The target is the molybdopterin synthase catalytic subunit from Luteibacter anthropi: MMEVLFHTPLAVEPMLELHAHPECGGLALFVGTVRDHHEGRQVWRLRYTAYEPVAARVIREVEATTKERFGVPYVRIAHRLGDLIIGDVAIVCVVRAPHRAEAFEACRYAVDAVKHGAPIWKEEFYADGSSAFVEGCCIRDDGHDVPHVSPRHPKHTSHG

The starting design is a minibinder of 63 residues: NEEEEEKKELIELIIHLVEYIEKLEKQLKKLKKSGGNNKNKIKVAEKMLKQLERVKERFKKKV

Here is the predicted structure of the unmutated complex.
């Protein structure tokens, strides 16, 4: 049983299994990293926490469901927990597939499913000493929180 | 009987999840009563509960 939650830095190269899937010509890789800002605030560090037995089960279900849905032989997802600094790897998803189309589609599906379904929480720590919990980095579409009046937020309606 | 073993494991996980949800609900009630500088912690606990309830319902459907 392969681990899916790690309190140590994620290693990408072993997850690729380059020599184990000779029928596969497609390899898709997603790497989610820690950014230095979120919604205009300067982030010092992050902390990922999870209810680990449930989060691990959900991730393993995503791996299995993704393999079945897309007909691909290999899906591996690893998520880091604990304290991370700018540039650290938070999540890795690897798909091995016969061709690139299935590889990319499966990889996108798997990453989205984890971010929506796994009980993993991100706490951002800001330069002013404050912190805030945020949902995973891919959930912004569901929360169309366009600031109607506040200029404090990134300029969603600006010229760029 | 792999299917039955998987359902048994899932039921055990649901039981632990229910216990954890109850613990978080108790913590949330205490935070709301204490007042003061707890807005972020309350917001966190509410988000956690919402996510855990969704996972619980999905697990129950598989059983």
């Amino acid at each position: 049983m392969m681990e899916v939650l790690f309190h140590t830095p994620l290693a990408v190269e072993p997850m690729l299994e380059l020599h184990a899937h000779p029928e596969c010509g497609g390899l898709a890789l997603f790497v989610g990293t820690v950014r230095d800002h979120h919604e205009g605030r300067q982030v010092w560090r992050l902390r990922y926490t999870a209810y680990e037995p449930v989060a691990a089960r959900v991730i393993r279900e995503v791996e299995a469901t993704t393999k079945e849905r897309f007909g691909v032989p290999y899906v591996r997802i690893a998520h880091r927990l604990g304290d991370l600094i700018i540039g650290d790897v938070a999540i890795v998803c690897v798909v091995r597939a016969p061709h690139r189309a299935e590889a990319f589609e499966a990889c996108r599906y798997a990453v989205d499913a984890v971010k929506h379904g796994a009980p993993i929480w991100k706490e951002e720590f800001y330069a002013d000493g404050s912190s805030a919990f945020v949902e995973g980095c891919c959930i912004r579409d569901d929360g169309h929180d366009v600031p109607h009046v506040s200029p404090r937020h990134p300029k969603h309606t600006s010229h760029g | 009987n792999e299917e039955e073993e998987e359902k048994k494991e899932l039921i055990e996980l649901i039981i632990h999840l229910v216990e954890y949800i109850e613990k978080l609900e108790k913590q949330l009630k205490k935070l709301k009563k204490s007042g003061g500088n707890n807005k972020n912690k309350i917001k966190v606990a509410e988000k956690m509960l919402k996510q855990l309830e969704r996972v619980k319902e999905r697990f129950k459907k598989k059983v």

The site on the target has a helical side, where nonpolar Pro53, Val54 and Val58 lie beside charged Arg57 and Glu61. It continues past Tyr51 to the stretch from His116 to Trp121, and on to the strand and loop bearing Phe133, Val134 and Glu135. The binder meets this surface with two helices. All structures and effects on binding described here are computed predictions, not laboratory measurements.

Round 1 changes leucine 10 to aspartate in the binder's first helix, an edit predicted to impair binding. Leu10 only grazes target Arg57, and although aspartate could in principle pair with that arginine, the variant cannot be placed reliably on the target. Such a faint original contact does not explain the loss, and the starting design is kept.

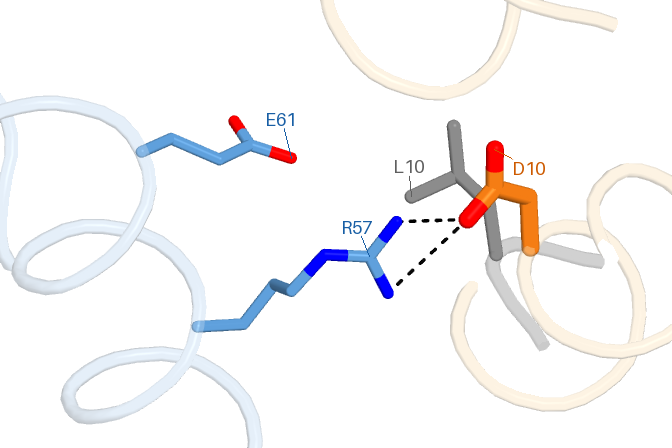
Leucine 10 to aspartate is shown with the old side chain in gray, the new one in orange, and target Arg57 and Glu61 in blue. These views use one predicted model apiece and draw its polar contacts as dashes; the text counts only contacts that most of the models share.

Round 2, arginine 58 to tyrosine in the second helix, is computed to be unfavorable. Binder Arg58 forms a salt bridge with target Glu61, whereas the tyrosine variant has no dependable bound arrangement. A neutral ring probably cannot make up for the lost charge pair, and arginine stays.

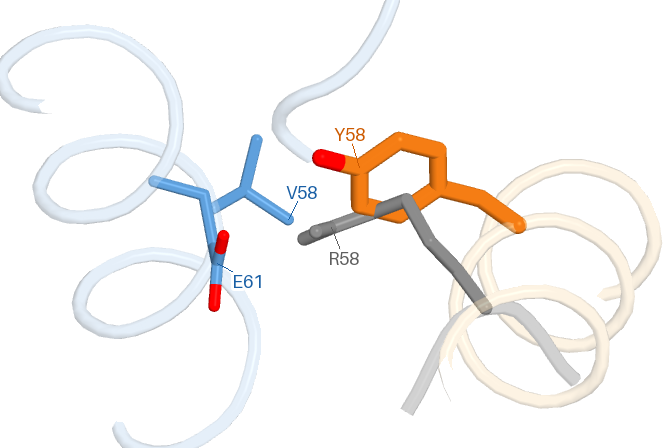
Arginine 58 to tyrosine is shown with target Val58 and Glu61.

Round 3 combines leucine 17 to aspartate with valine 55 to tyrosine, one in each helix, and the modelled interface deteriorates sharply. Leu17 rests against target Tyr51 and Val54, while Val55 lightly brushes target Val54, Val58 and Gly117. The variant's position is uncertain, and it is dropped. Burying a charge or crowding in a large ring could each be costly, but the two effects are not separated.

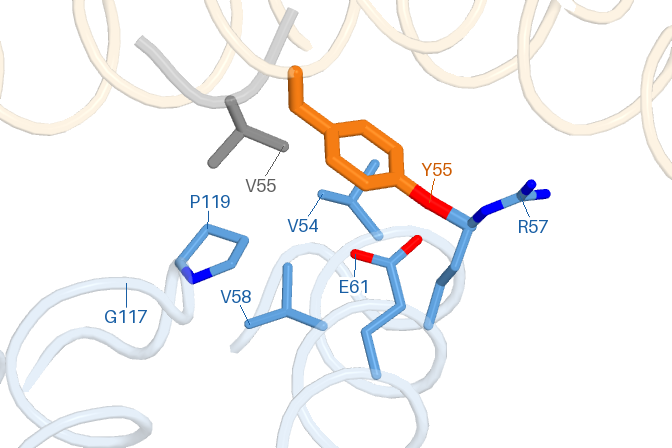
Valine 55 to tyrosine is shown among target Val54, Arg57, Val58, Glu61, Gly117 and Pro119.

In round 4, glutamate 6 to isoleucine comes out behind in the prediction. Glu6, early in the first helix, makes a salt bridge with target Arg57. Isoleucine has no charge to offer, which may be why no convincing complex emerges. The edit is not kept.

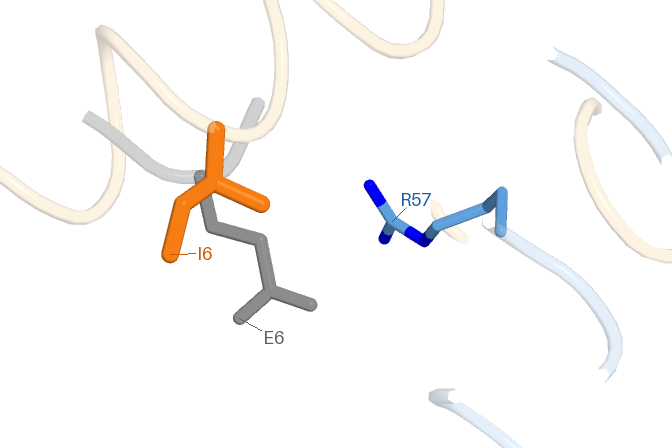
Glutamate 6 to isoleucine is shown beside target Arg57.

Round 5 changes lysine 62 to glutamate near the end of the second helix, and predicted binding is essentially unchanged. Lys62 pairs with target Glu61 while lying near the like charge of target Arg57; glutamate reverses this, pairing with Arg57 and lying near Glu61. The binder shifts, so that its Leu10 settles against Arg57 and its Glu6 loses the bridge to that residue. Gains and losses appear to cancel, and the starting design remains the best design so far.

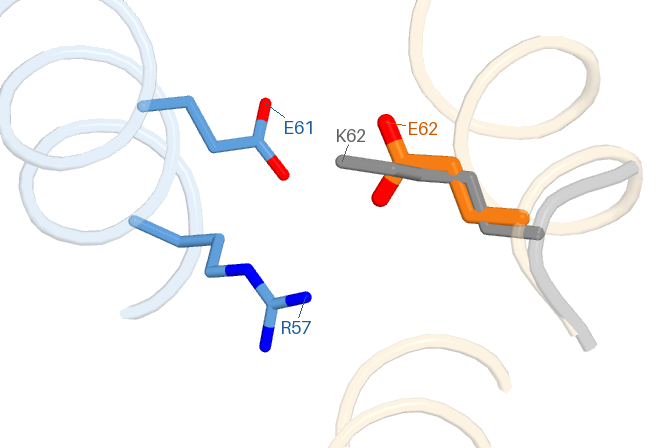
Lysine 62 to glutamate is shown with target Arg57 and Glu61, the old binder superimposed on the new pose.

Round 6, leucine 13 to histidine, is predicted to diminish binding. From the first helix, Leu13 nestles against target Pro53, Val54 and Arg57. The histidine variant yields no trustworthy placement and is set aside. A flat, polar ring is presumably a poorer match for this largely nonpolar patch.

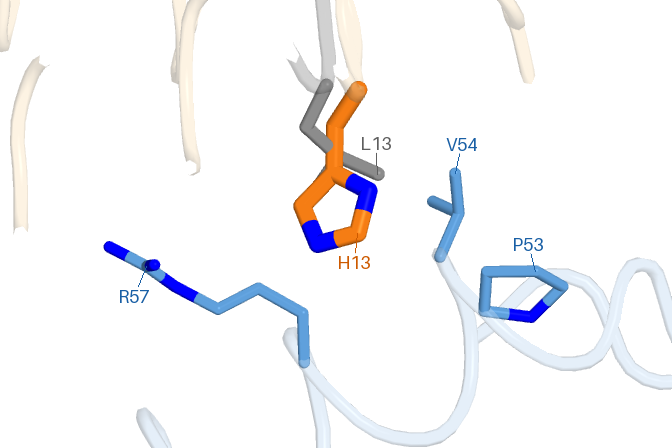
Leucine 13 to histidine is shown against target Pro53, Val54 and Arg57.

With leucine 52 to threonine in round 7, the modelled interface deteriorates. Leu52, in the second helix, lies against the rings of target Pro119 and Trp121, while the variant's contacts cannot be assigned with confidence. Threonine is shorter, more polar and less suited to a helix, any of which could contribute. Leucine is retained.

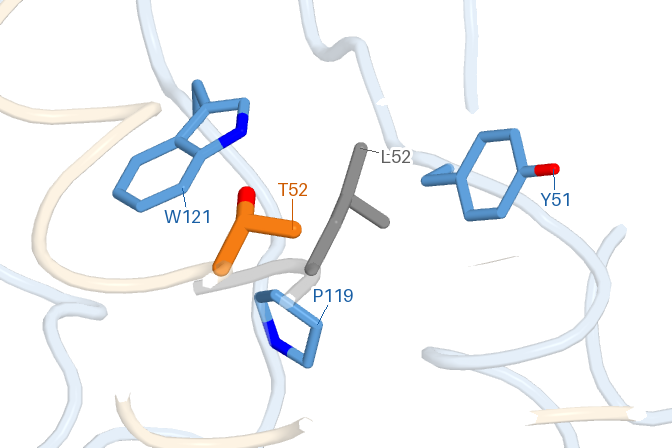
Leucine 52 to threonine is shown with target Tyr51, Pro119 and Trp121.

Round 8 pairs leucine 17 to valine with phenylalanine 59 to isoleucine, and comes out far behind in the prediction. Leu17 covers target Tyr51 and Val54, and Phe59, in the second helix, covers target Val54, Arg57 and Val58. Both replacements are smaller, so packing around Val54 may thin from both helices at once. The variant finds no well-defined position, and neither edit is kept.

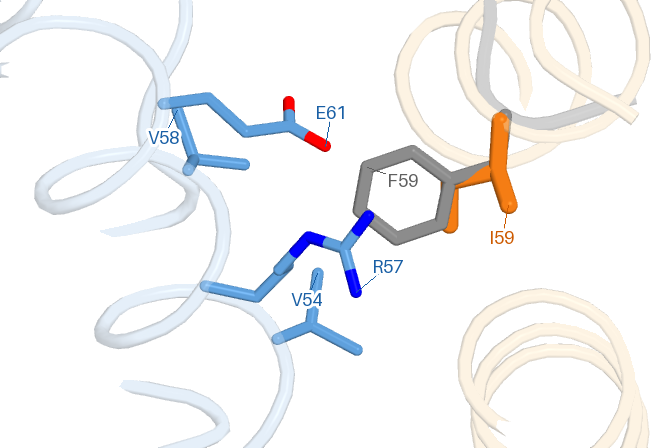
Phenylalanine 59 to isoleucine is shown with target Val54, Arg57, Val58 and Glu61, the variant superimposed on the earlier design's pose.

Round 9 tests phenylalanine 59 to isoleucine alone, which is computed to be unfavorable and is also discarded. The bound arrangement is again uncertain, suggesting that nonpolar character is not enough and that the broad ring helps span target Val54, Arg57 and Val58. The loss is smaller than in round 8, so valine at binder position 17 probably carries a cost of its own.

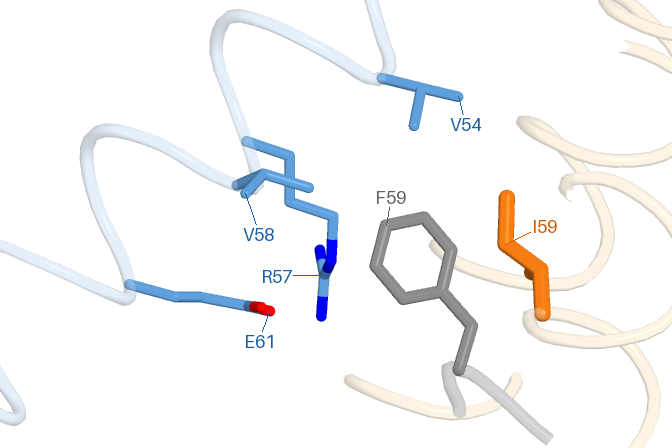
Phenylalanine 59 to isoleucine is shown beside target Val54, Arg57, Val58 and Glu61.

In round 10, leucine 13 to valine is predicted to impair binding. No reliable fit takes the place of leucine's contacts with target Pro53, Val54 and Arg57, and leucine stays. Together with the histidine result, this suggests that the position needs leucine's reach and shape as well as its nonpolar surface.

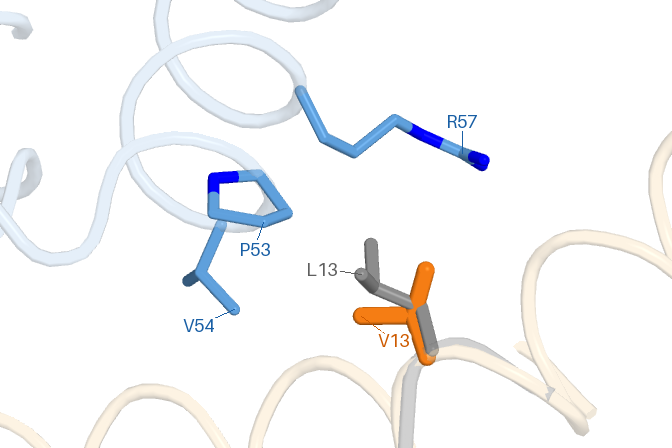
Leucine 13 to valine is shown with target Pro53, Val54 and Arg57, the variant overlaid on the earlier design's pose.

Round 11 changes glutamine 51 to leucine in the second helix, an edit predicted to boost binding greatly. Gln51 hydrogen bonds to target Trp121, whereas leucine lies against target Gly117 and Pro119. The binder shifts, and its Tyr20 now supplies a hydrogen bond to Trp121 while its Leu10 meets target Arg57. Binder His16 trades a backbone hydrogen bond with target Tyr51 for packing against that residue; binder Leu17 leaves Tyr51, and binder Leu52 leaves Trp121. A nonpolar side chain seems to suit the glycine and proline surface, with Trp121 still finding a polar partner. This variant becomes the best design so far.

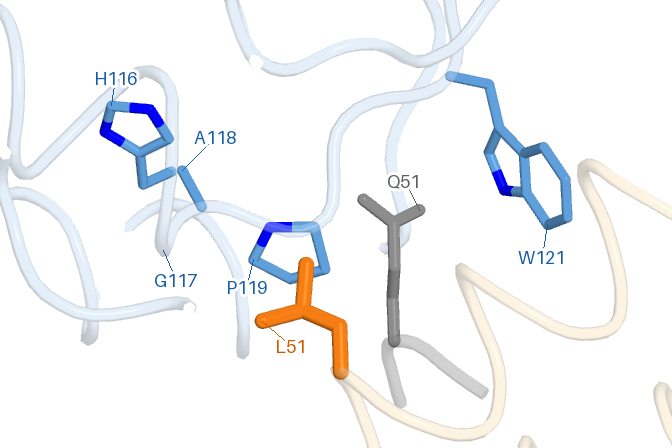
Glutamine 51 to leucine is shown with target His116, Gly117, Ala118, Pro119 and Trp121.

Round 12 adds methionine 48 to arginine to the Leu51 design and comes out behind it in the prediction. Met48, in the second helix, lies along target Pro119, Ile120 and Trp121; arginine keeps Trp121 but exchanges the others for Phe133. Binder Leu24 and Val44 lose Trp121, and binder Asn40 loses its hydrogen bond to the Phe133 backbone. Gains elsewhere, including binder Leu51 against target Ala118 and binder Leu52 against Trp121, apparently do not compensate. A charged group probably fits this nonpolar stretch poorly, and methionine is kept.

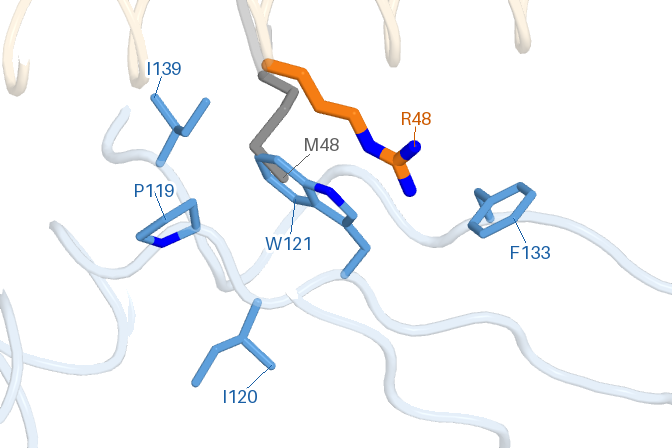
Methionine 48 to arginine is shown with target Pro119, Ile120, Trp121, Phe133 and Ile139.

Round 13, methionine 48 to leucine together with lysine 62 to arginine, is computed to be strongly unfavorable. Leu48 still touches target Pro119 and Trp121 but misses Ile120, while Arg62 reproduces lysine's charge contacts with target Arg57 and Glu61. Binder His16 regains its backbone hydrogen bond to target Tyr51, but Trp121 loses the hydrogen bond from binder Tyr20 and the packing of binder Leu24 and Val44. This points toward the shorter, branched side chain at position 48, though neither edit is isolated. Both are dropped.

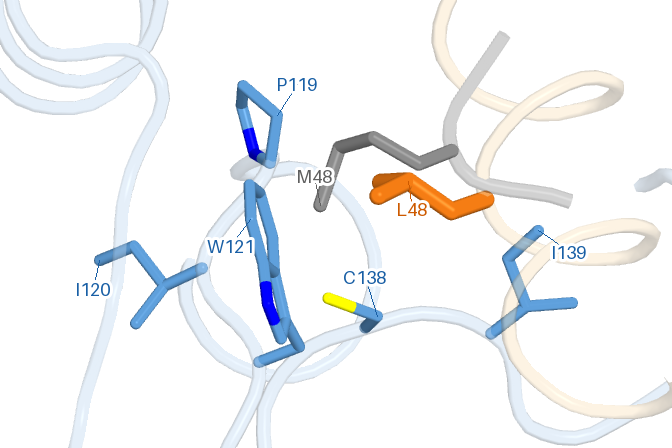
Methionine 48 to leucine is shown with target Pro119, Ile120, Trp121, Cys138 and Ile139.

In round 14, tyrosine 20 to arginine and leucine 52 to phenylalanine are together predicted to diminish binding substantially. Tyr20, in the first helix, leans on target Tyr51 and hydrogen bonds to target Trp121, and Leu52 contacts target Pro119. The variant cannot be positioned with any certainty and is not carried forward. Loss of tyrosine's dual role, crowding by phenylalanine, or both could be responsible.

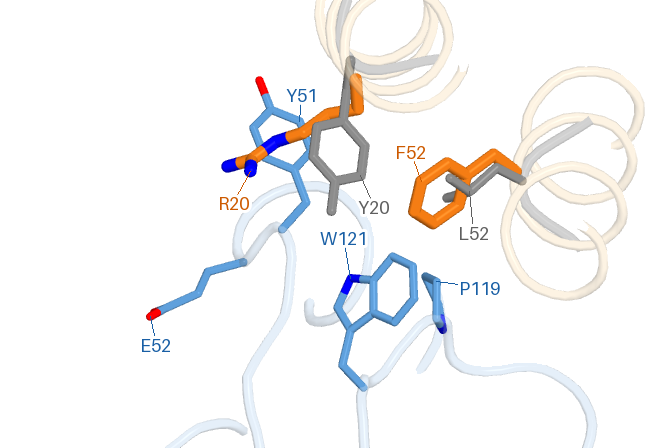
Tyrosine 20 to arginine and leucine 52 to phenylalanine are shown with target Tyr51, Glu52, Pro119 and Trp121, the variant overlaid on the earlier design's pose.

Round 15 combines lysine 41 to methionine with lysine 56 to arginine, both in the second helix, and the modelled interface improves. Lys41 only skims target Phe133, whereas methionine settles against both Trp121 and Phe133. Position 56 has no persistent target contact before or after. Farther away, binder Leu13 gains packing with target Val54, and binder Phe59 with target Val58. A flexible nonpolar chain against aromatic rings is a plausible source of the gain, but the result belongs to the pair. Both edits join Leu51 in the best design so far.

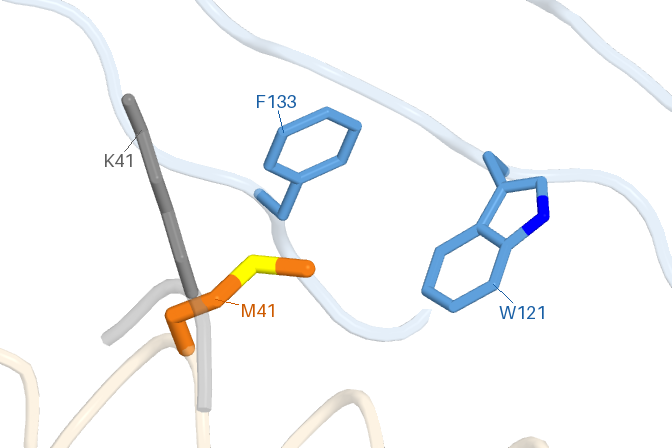
Lysine 41 to methionine is shown beside target Trp121 and Phe133.

Round 16 applies methionine 48 to arginine to this new design, and it comes out far behind in the prediction. Arginine again gives up target Pro119 and Ile120, touching Trp121 and Phe133. The binder shifts: its Leu17, Leu51 and Leu52 gain target Tyr51, Ala118 and Trp121, respectively, but its Leu13 loses Val54, and its Leu24 and Val44 lose Trp121. Those last losses accompany every replacement tried for Met48, suggesting that methionine helps organize the packing around the tryptophan. It is retained.

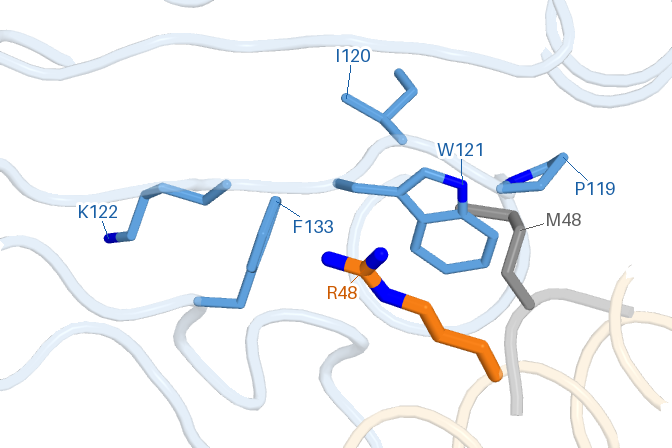
Methionine 48 to arginine is shown among target Pro119, Ile120, Trp121, Lys122 and Phe133.

Round 17, lysine 43 to arginine in the second helix, leaves the prediction about level. Lys43 scarcely reaches target Glu135, whereas arginine forms a salt bridge with it. A charge pair at the edge of an interface may add little because water competes for both partners. The edit is not adopted.

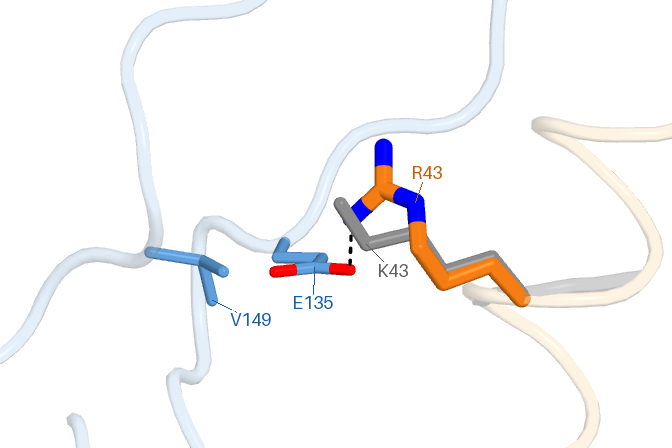
Lysine 43 to arginine is shown with target Glu135 and Val149, the old binder superimposed on the new pose.

In round 18, phenylalanine 59 to glutamate is predicted to impair binding severely. Phe59 spreads across target Val54, Arg57, Val58 and Glu61. With the binder shifted, glutamate lies against Arg57 and forms a salt bridge with it, but loses both valines and sits near the like charge of Glu61. As with isoleucine, the likely cost is the loss of the ring's broad coverage, here compounded by repulsion. Phenylalanine stays.

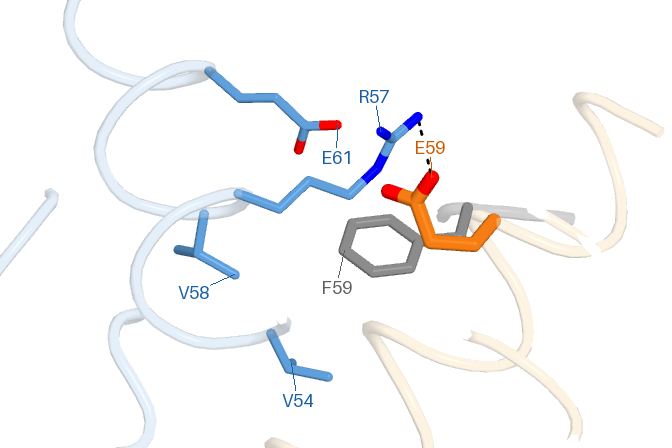
Phenylalanine 59 to glutamate is shown with target Val54, Arg57, Val58 and Glu61.

The best design overall, from round 15, comes out far ahead of the start in the prediction and has a confidently modelled interface. It carries lysine 41 to methionine, glutamine 51 to leucine and lysine 56 to arginine: NEEEEEKKELIELIIHLVEYIEKLEKQLKKLKKSGGNNKNMIKVAEKMLKLLERVRERFKKKV

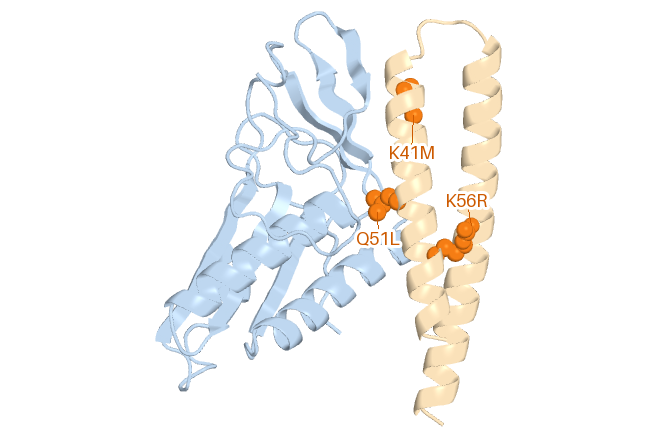
The whole final complex is shown with the target in pale blue, the binder in pale orange, and the side chains that differ from the start as orange spheres.

For this target, the predictions favor a broad nonpolar face running from Val54 across Pro119 and Trp121 to Phe133. Over the target's helical side, they favor leucines at binder positions 13 and 17 and phenylalanine at 59. Along target Gly117 to Trp121, they favor leucines at binder positions 51 and 52 and a long, unbranched methionine at 48. Binder Tyr20 supplies both a ring for target Tyr51 and a hydrogen bond for Trp121. Binder Leu24, Val44 and Met41 complete the packing around that tryptophan, although Met41 is tested only alongside Arg56.

At the margin, the predictions favor keeping binder Glu6 and Arg58, which in the starting design complement target Arg57 and Glu61, whereas reversing the charge at 62 or adding a salt bridge from 43 makes little computed difference. They argue against charge at binder positions 48 and 59, aspartate at 10, and smaller or more polar side chains at 13, 52, 59 and probably 17. In these models, a new salt bridge does not repay the loss of nonpolar packing.